Variants of a minibinder against the sigma factor SigE

The target was the ECF RNA polymerase sigma factor SigE from Planctomycetia, or possibly one domain of it. The site lay mainly on helices in the C-terminal half, where aromatic and aliphatic side chains sat among arginines and lysines. All structures and binding outcomes described here were computed, and none came from an experiment.

Target sequence: MHSSPPETRASLILRLPDAADVAAWDEVVAIYTPLIRRLAFAQGMQPADADDLVQEVFSAIARSVSQWLDRTDRGGFRAWLLTIARNAAVNHLTRRGTRTLATGDEDAAAMLAEVPAPASEVSSQFDQEYRREVFRWAAAQVKCQVAETTWSAFWMTQVEGMSVAETARRLEVSVGTIYVGRSRVMSRLKEVVKQHEVTQWC

Starting binder, 78 residues: DDDDEEDEEWEEFLEWLFSDADESLRPTWEELKAAAEANPDGSFEDALDAFMSSPIFKRLLRELFIYGGGDADFFRRR

Structure prediction before any mutation:
Amino acid sequence: MHSSPPETRASLILRLPDAADVAAWDEVVAIYTPLIRRLAFAQGMQPADADDLVQEVFSAIARSVSQWLDRTDRGGFRAWLLTIARNAAVNHLTRRGTRTLATGDEDAAAMLAEVPAPASEVSSQFDQEYRREVFRWAAAQVKCQVAETTWSAFWMTQVEGMSVAETARRLEVSVGTIYVGRSRVMSRLKEVVKQHEVTQWC
Amino acid sequence: DDDDEEDEEWEEFLEWLFSDADESLRPTWEELKAAAEANPDGSFEDALDAFMSSPIFKRLLRELFIYGGGDADFFRRR
């Protein structure tokens, strides 16, 4: 059987402006639905509400992905998806709370007492996931922007837990080069994240 | 003064990164600031390197890169 190599997640996202590309859309939905459902359940949504959230998220993506892909410094797709999911979840919970309060529902009053600030709690949990995705996206940018030795100095010592001395020996550089490389990666991460955050909400 | 502004940028970045971290990280960040201020001949990068060696920071990075649902293989070096 002749088959194409597995398509990268990045190349798959570039196909989404074509709404008729069923294969691309089916795959993107399969990849990201579990993430959206996990976040919905963390907010206390029932399965039917979580399914509604998933549908709302992908509908919003379909409407906006062409414009998003054209943005400078747009960030990563997963971070953008989580922003959409956060907004949709806040809207869902706000509409339920507002509608319930208008009718005087005792369940709404009990829910407000048990959840100190539903919109702020939803925002906090999604903000946590959003920050993690922005950091990972920034790390991917930095990995491509620095020398391989610089990235390896960071990765081997900070993520793999190798000692500075051993890392220097394996990379055939001085321990000073390891320290400089680690610091350079972190400085670049700070810069990339700062640039992204300044432009994301304006 | 440029050093003060850069220190504030680092503090903002690290607080952003660890905004949901438990309170044990706060003393480590405060130690970084104190070390940088107490030794004007020591560089901020030396204090940052010490912080980056802390178990809490390394655990956060591992969770972000290995257990956070991303493509860890892209970042891994073999």

In the starting model, binder helix 1 laid W10, F13, W16 and L17 against a surface that included target F135, M186, K190 and V193. Helix 4 brought L61, L64 and F65 around target F135, and helix 5 set F74 and F75 against target A140. Each mutant was compared with the parent sequence, meaning the best design up to that point. Target residues are always labelled as such, and all others belong to the binder.

1. F13D in helix 1, together with L64W in helix 4, was predicted to impair binding severely. F13 had rested against target M186, L189, K190 and V193, and L64 against target R132 and F135. The mutant could not be placed reliably on the target. A carboxylate on a largely nonpolar patch was a plausible cause, but the bulky tryptophan may have contributed.

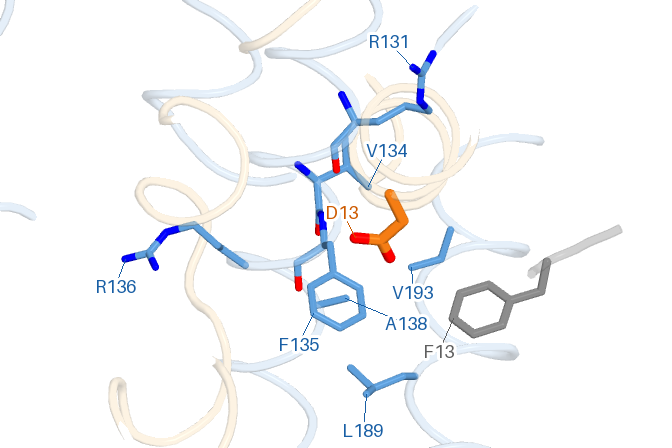
F13D on the parent's pose near target F135, L189 and V193, with the old side chain gray, the new one orange and target residues blue. Each close-up shows one of several predicted models, with close polar atoms joined by dashes; some don't hold up in repeat predictions, and the text doesn't count them.

2. F13Y alone came out far behind in the prediction. The contacts of F13 with target M186, L189, K190 and V193 gave way to an uncertain binding geometry. Tyrosine adds only a hydroxyl, which suggested that this patch had little room, or no hydrogen-bond partner, for a polar group at the ring's tip.

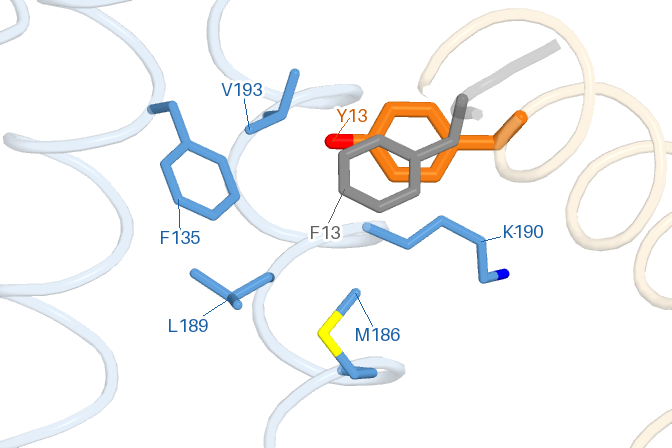
F13Y on the parent's pose, with target F135, M186, L189, K190 and V193.

3. R62Y, in helix 4, made the design far less likely to bind, by the model. The arginine had lain against target V159 and hydrogen-bonded to its backbone, whereas the mutant gave no dependable complex. A rigid ring may have fitted poorly where a flexible chain had been.

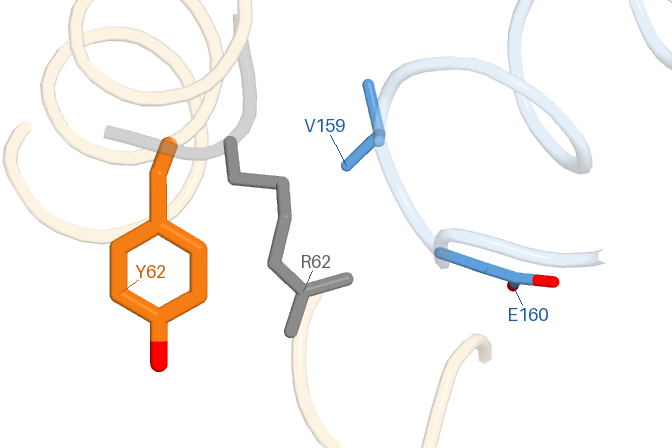
R62Y beside target V159 and E160.

4. D20P in helix 1 and F74M in helix 5 were together expected to reduce affinity greatly. D20 had touched target Q128, and F74 had covered target A140 and K143. The new contacts could not be read, because the binder's placement was uncertain. Proline may have strained the backbone, or methionine may have been a poor substitute for the flat ring.

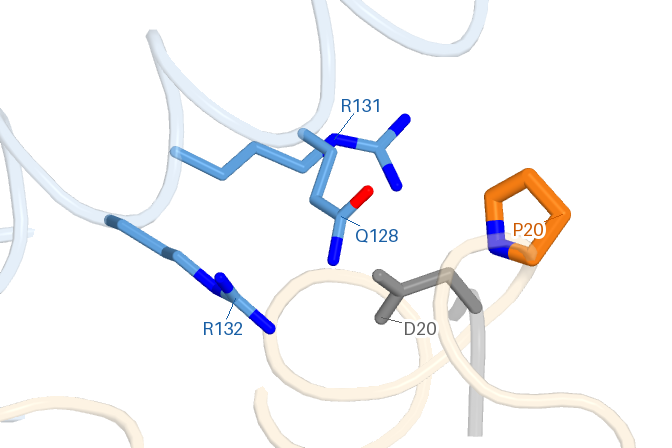
D20P with target Q128, R131 and R132.

5. D20L was expected to enhance affinity greatly. Where aspartate had reached only target Q128, leucine lay against target R131, R132 and F135, and its backbone hydrogen-bonded to target R132. The S19 backbone also gained a bond to target Q128, although S53 lost one to target R182. Arginines have hydrocarbon stems as well as charged tips, and a longer, uncharged side chain probably suited those stems. D20L was carried into the parent sequence.

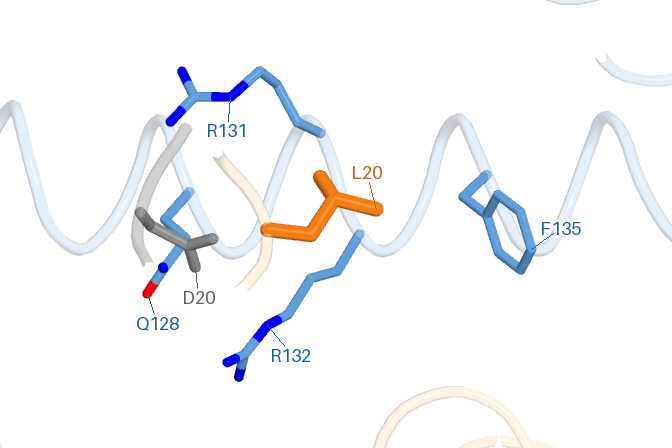
D20L with target Q128, R131, R132 and F135, the old binder overlaid on the new pose.

6. L64Y with F75Y came out behind the new parent sequence in the prediction. Y64 still met target R132 and F135 but lost the hydrogen bond from its backbone to target R136. In helix 5, Y75 kept the contacts with target A139, A140, W151 and W155 and added a bond to the backbone of target R136. A ring at position 64 may have nudged helix 4 out of place, though neither change was tested alone.

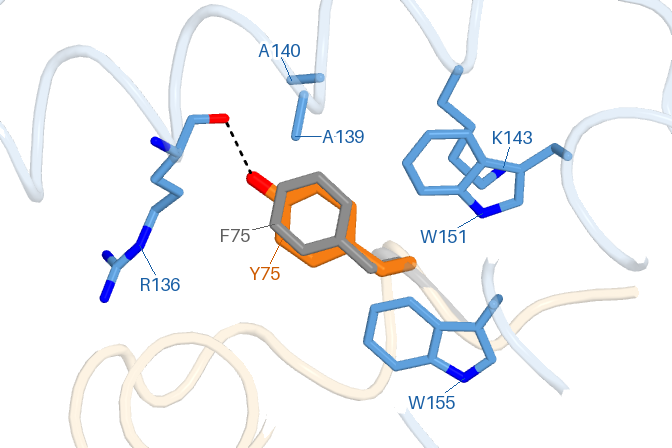
F75Y among target R136, A139, A140, W151 and W155.

7. L64A and F65G, neighbours in helix 4, were predicted to impair binding. F65 had spanned target F135, A139, F154, W155 and V159, while glycine only grazed target R136. A64 kept target F135 but lost target R132. The binder shifted, and helix 5 gave up a contact with target K143 and a hydrogen bond to target W151. Emptying the hydrophobic pocket probably mattered, as might the shorter residue at 64 and glycine's low helix propensity.

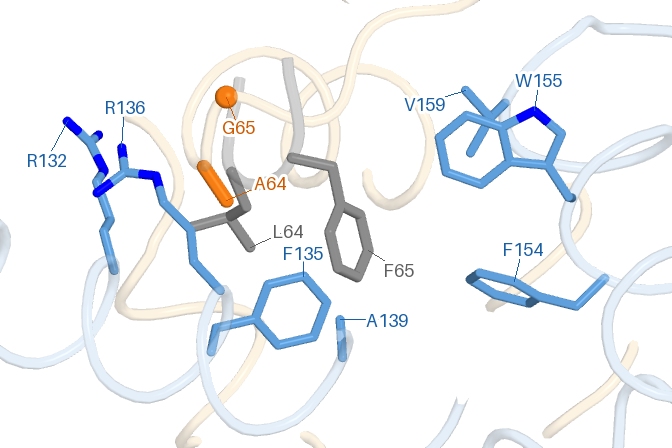
F65G and L64A with target R132, F135, A139, F154, W155 and V159.

8. F13Q left the design less likely to bind, by the model. Glutamine stayed on target V193 but exchanged target L189 and K190 for target K194, bonding to its backbone. E9 lost its salt bridges to target K190 and K194, and W10 lost target M186. The polar amide seemed to turn away from the nonpolar patch and unsettle helix 1, which a new salt bridge from E63 to target R132 did not offset.

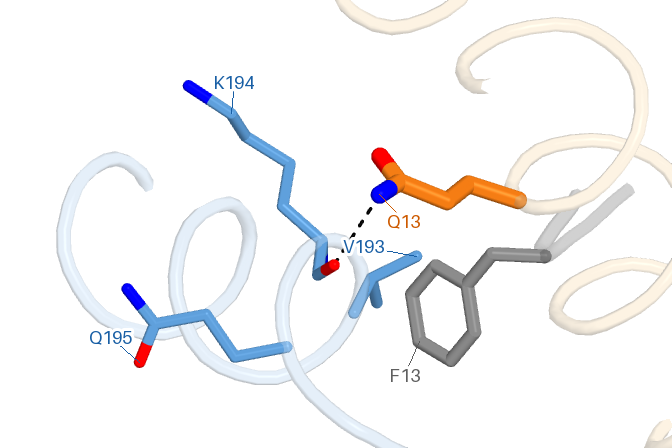
F13Q with target V193, K194 and Q195, the old binder overlaid on the new pose.

9. W16M combined with F74V was expected to reduce affinity. In helix 1, the broad indole of W16 had covered target R131, V134, F135 and V193, of which methionine retained only the last. V74 lost target A140 and scarcely reached target K143. Both changes removed aromatic surface from the interface, so either could have been responsible.

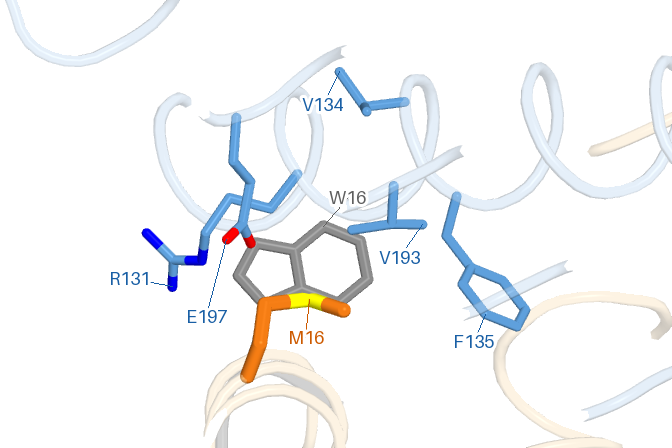
W16M with target R131, V134, F135, V193 and E197.

10. The prediction put L17A with R77A behind the parent sequence. L17 had reached from helix 1 to target F135, and alanine made no lasting contact. In the C-terminal loop, R77 had only brushed target E148, and A77 settled against target S152. Uncovering target F135 seemed the likelier cost, but the two effects were not separated.

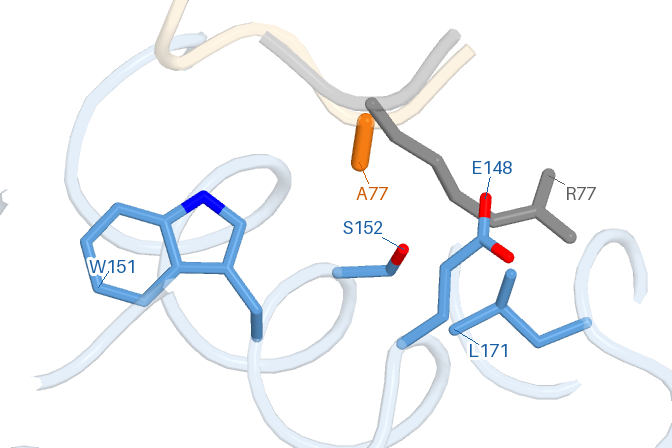
R77A near target E148, W151, S152 and L171.

11. D49S, in helix 3, left predicted binding about the same. The aspartate had made glancing contact with target Y179 and R182, and serine had no consistent partner, as might be expected at the rim of the site. The change was not kept.

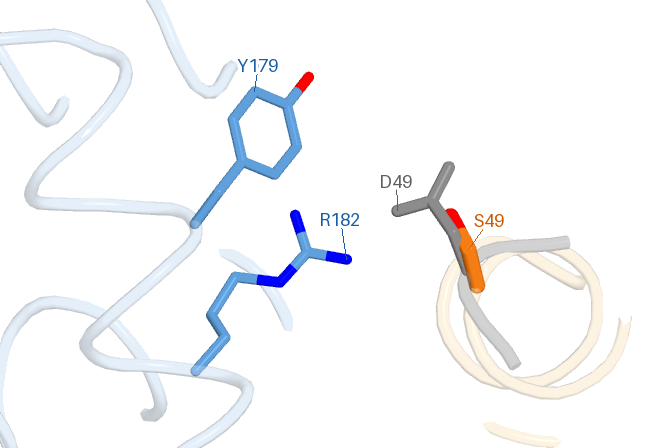
D49S near target Y179 and R182.

12. S53E, also in helix 3, came out level in the prediction. Serine had hardly reached target R182, whereas glutamate formed a salt bridge with it. An exposed ion pair often gains little more than it costs in lost hydration and mobility, which may have applied here. The parent sequence kept S53.

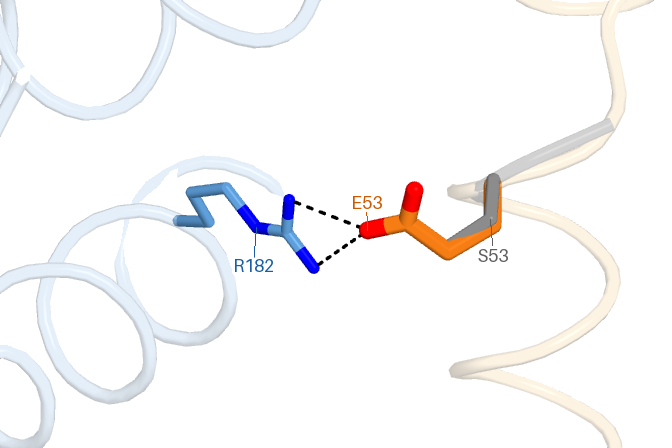
S53E beside target R182.

13. F13I was predicted to impair binding. Isoleucine held on to target K190 but lost target L189 and V193. Along the same helix, E9 lost its salt bridge to target K194 and W16 its packing against target R131. Hydrophobicity alone was apparently insufficient, and the position seemed to need the reach and flat shape of a phenyl ring.

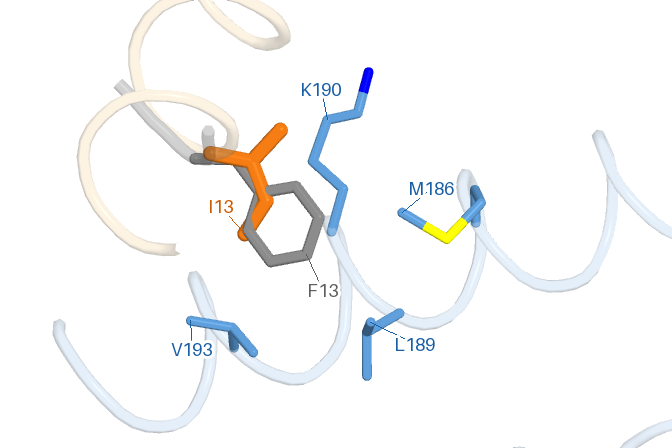
F13I with target M186, L189, K190 and V193.

14. With L20Q and S53D, the mutant was about as likely to bind as the parent sequence, by the model. Q20 lost target F135 but still lay along target R131 and R132, adding a hydrogen bond to the latter's backbone. D53 formed a salt bridge with target R182. Unless the two changes offset each other, position 20 needed an uncharged chain of sufficient length more than leucine specifically. Neither was carried forward.

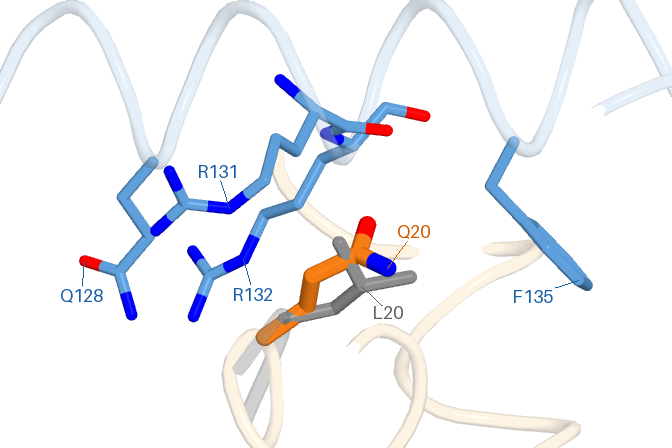
L20Q with target Q128, R131, R132 and F135.

15. L64S was expected to reduce affinity. Serine preserved the contact with target F135 and the backbone-mediated bond to target R136, but no longer reached target R132. This single change showed that position 64 mattered in its own right, probably because leucine filled the space between the target's arginine stem and phenyl ring.

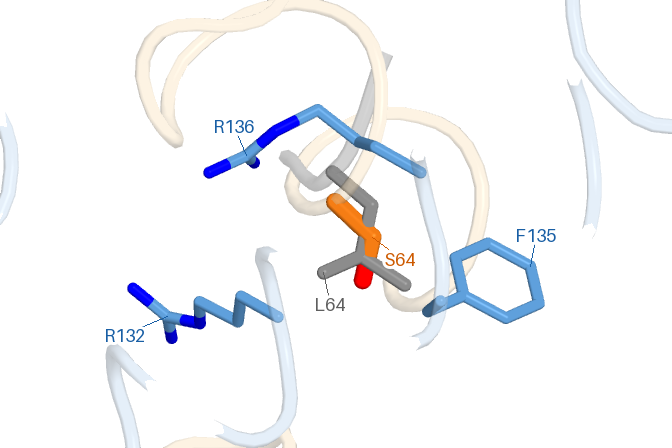
L64S with target R132, F135 and R136.

16. S19P in helix 1 and A72G in helix 5 were together predicted to improve binding. S19 had hydrogen-bonded to target Q128 and R131, which proline merely skimmed, and position 72 stayed in marginal contact with target W155. Hydrogen bonds appeared from the W16 backbone to target R131 and from S53 to target R182. L20 gained target Q128 but lost its bond to target R132, and both L20 and L61 left target F135. These mixed shifts did not clearly explain the gain or assign it to either change. Both entered the parent sequence.

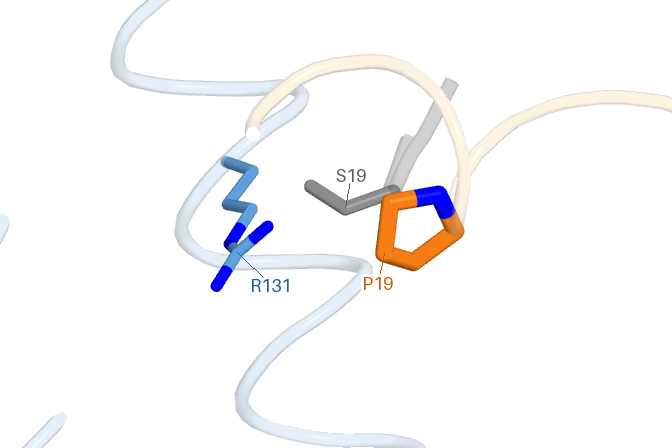
S19P beside target R131.

17. R62S with F75R left expected affinity essentially unchanged. By now R62 made only faint contact with target V159, as did serine. R75 kept target W155 but lost target A139, A140 and W151. Nearby, D71 exchanged its salt bridge to target R136 for contact with target W155, the G70 backbone bonded to target R136, and L61 regained target F135. These adjustments may have compensated for the missing ring. Neither change was kept.

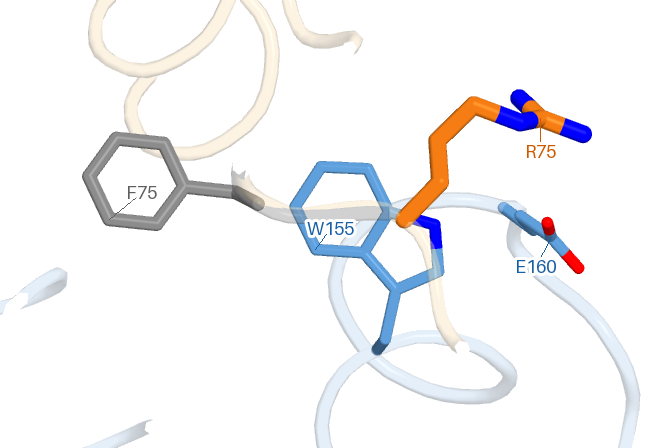
F75R with target W155 and E160, the old binder overlaid on the new pose.

The best design overall was mutant 16, which carried S19P, D20L and A72G. It came out far ahead of the starting binder in the prediction, with a confidently modelled interface.

Final binder: DDDDEEDEEWEEFLEWLFPLADESLRPTWEELKAAAEANPDGSFEDALDAFMSSPIFKRLLRELFIYGGGDGDFFRRR

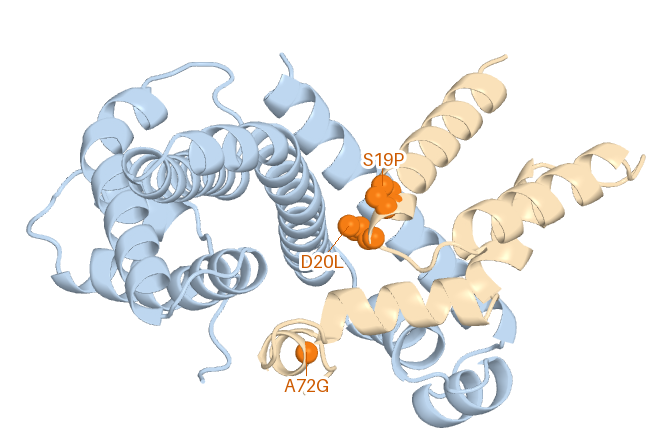
The whole final complex, with the target pale blue, the binder pale orange and side chains that differ from the start as orange spheres.

The predictions favored a binder that covered the target's nonpolar surface with helices 1 and 4. Position 13 called for phenylalanine against target L189, K190 and V193, since tyrosine, glutamine and isoleucine each fell behind. Position 20 suited an uncharged chain able to lie along target R131 and R132, with leucine far ahead of aspartate and glutamine comparable to leucine in a paired change. Position 64 did best with leucine between target R132 and F135. Paired changes gave less direct support for large hydrophobic residues at W16, L17, F65 and F74, and for P19 together with G72.

Around this core, E6 and E9 formed salt bridges with target lysines in the final model, but an added acid facing target R182 brought no predicted gain. Serine at 49 was tolerated, as was serine at 62 with arginine at 75. The predictions argued against polar groups at 13, aspartate at 20, tyrosine at 62, and shrinking the side chains that surrounded target F135.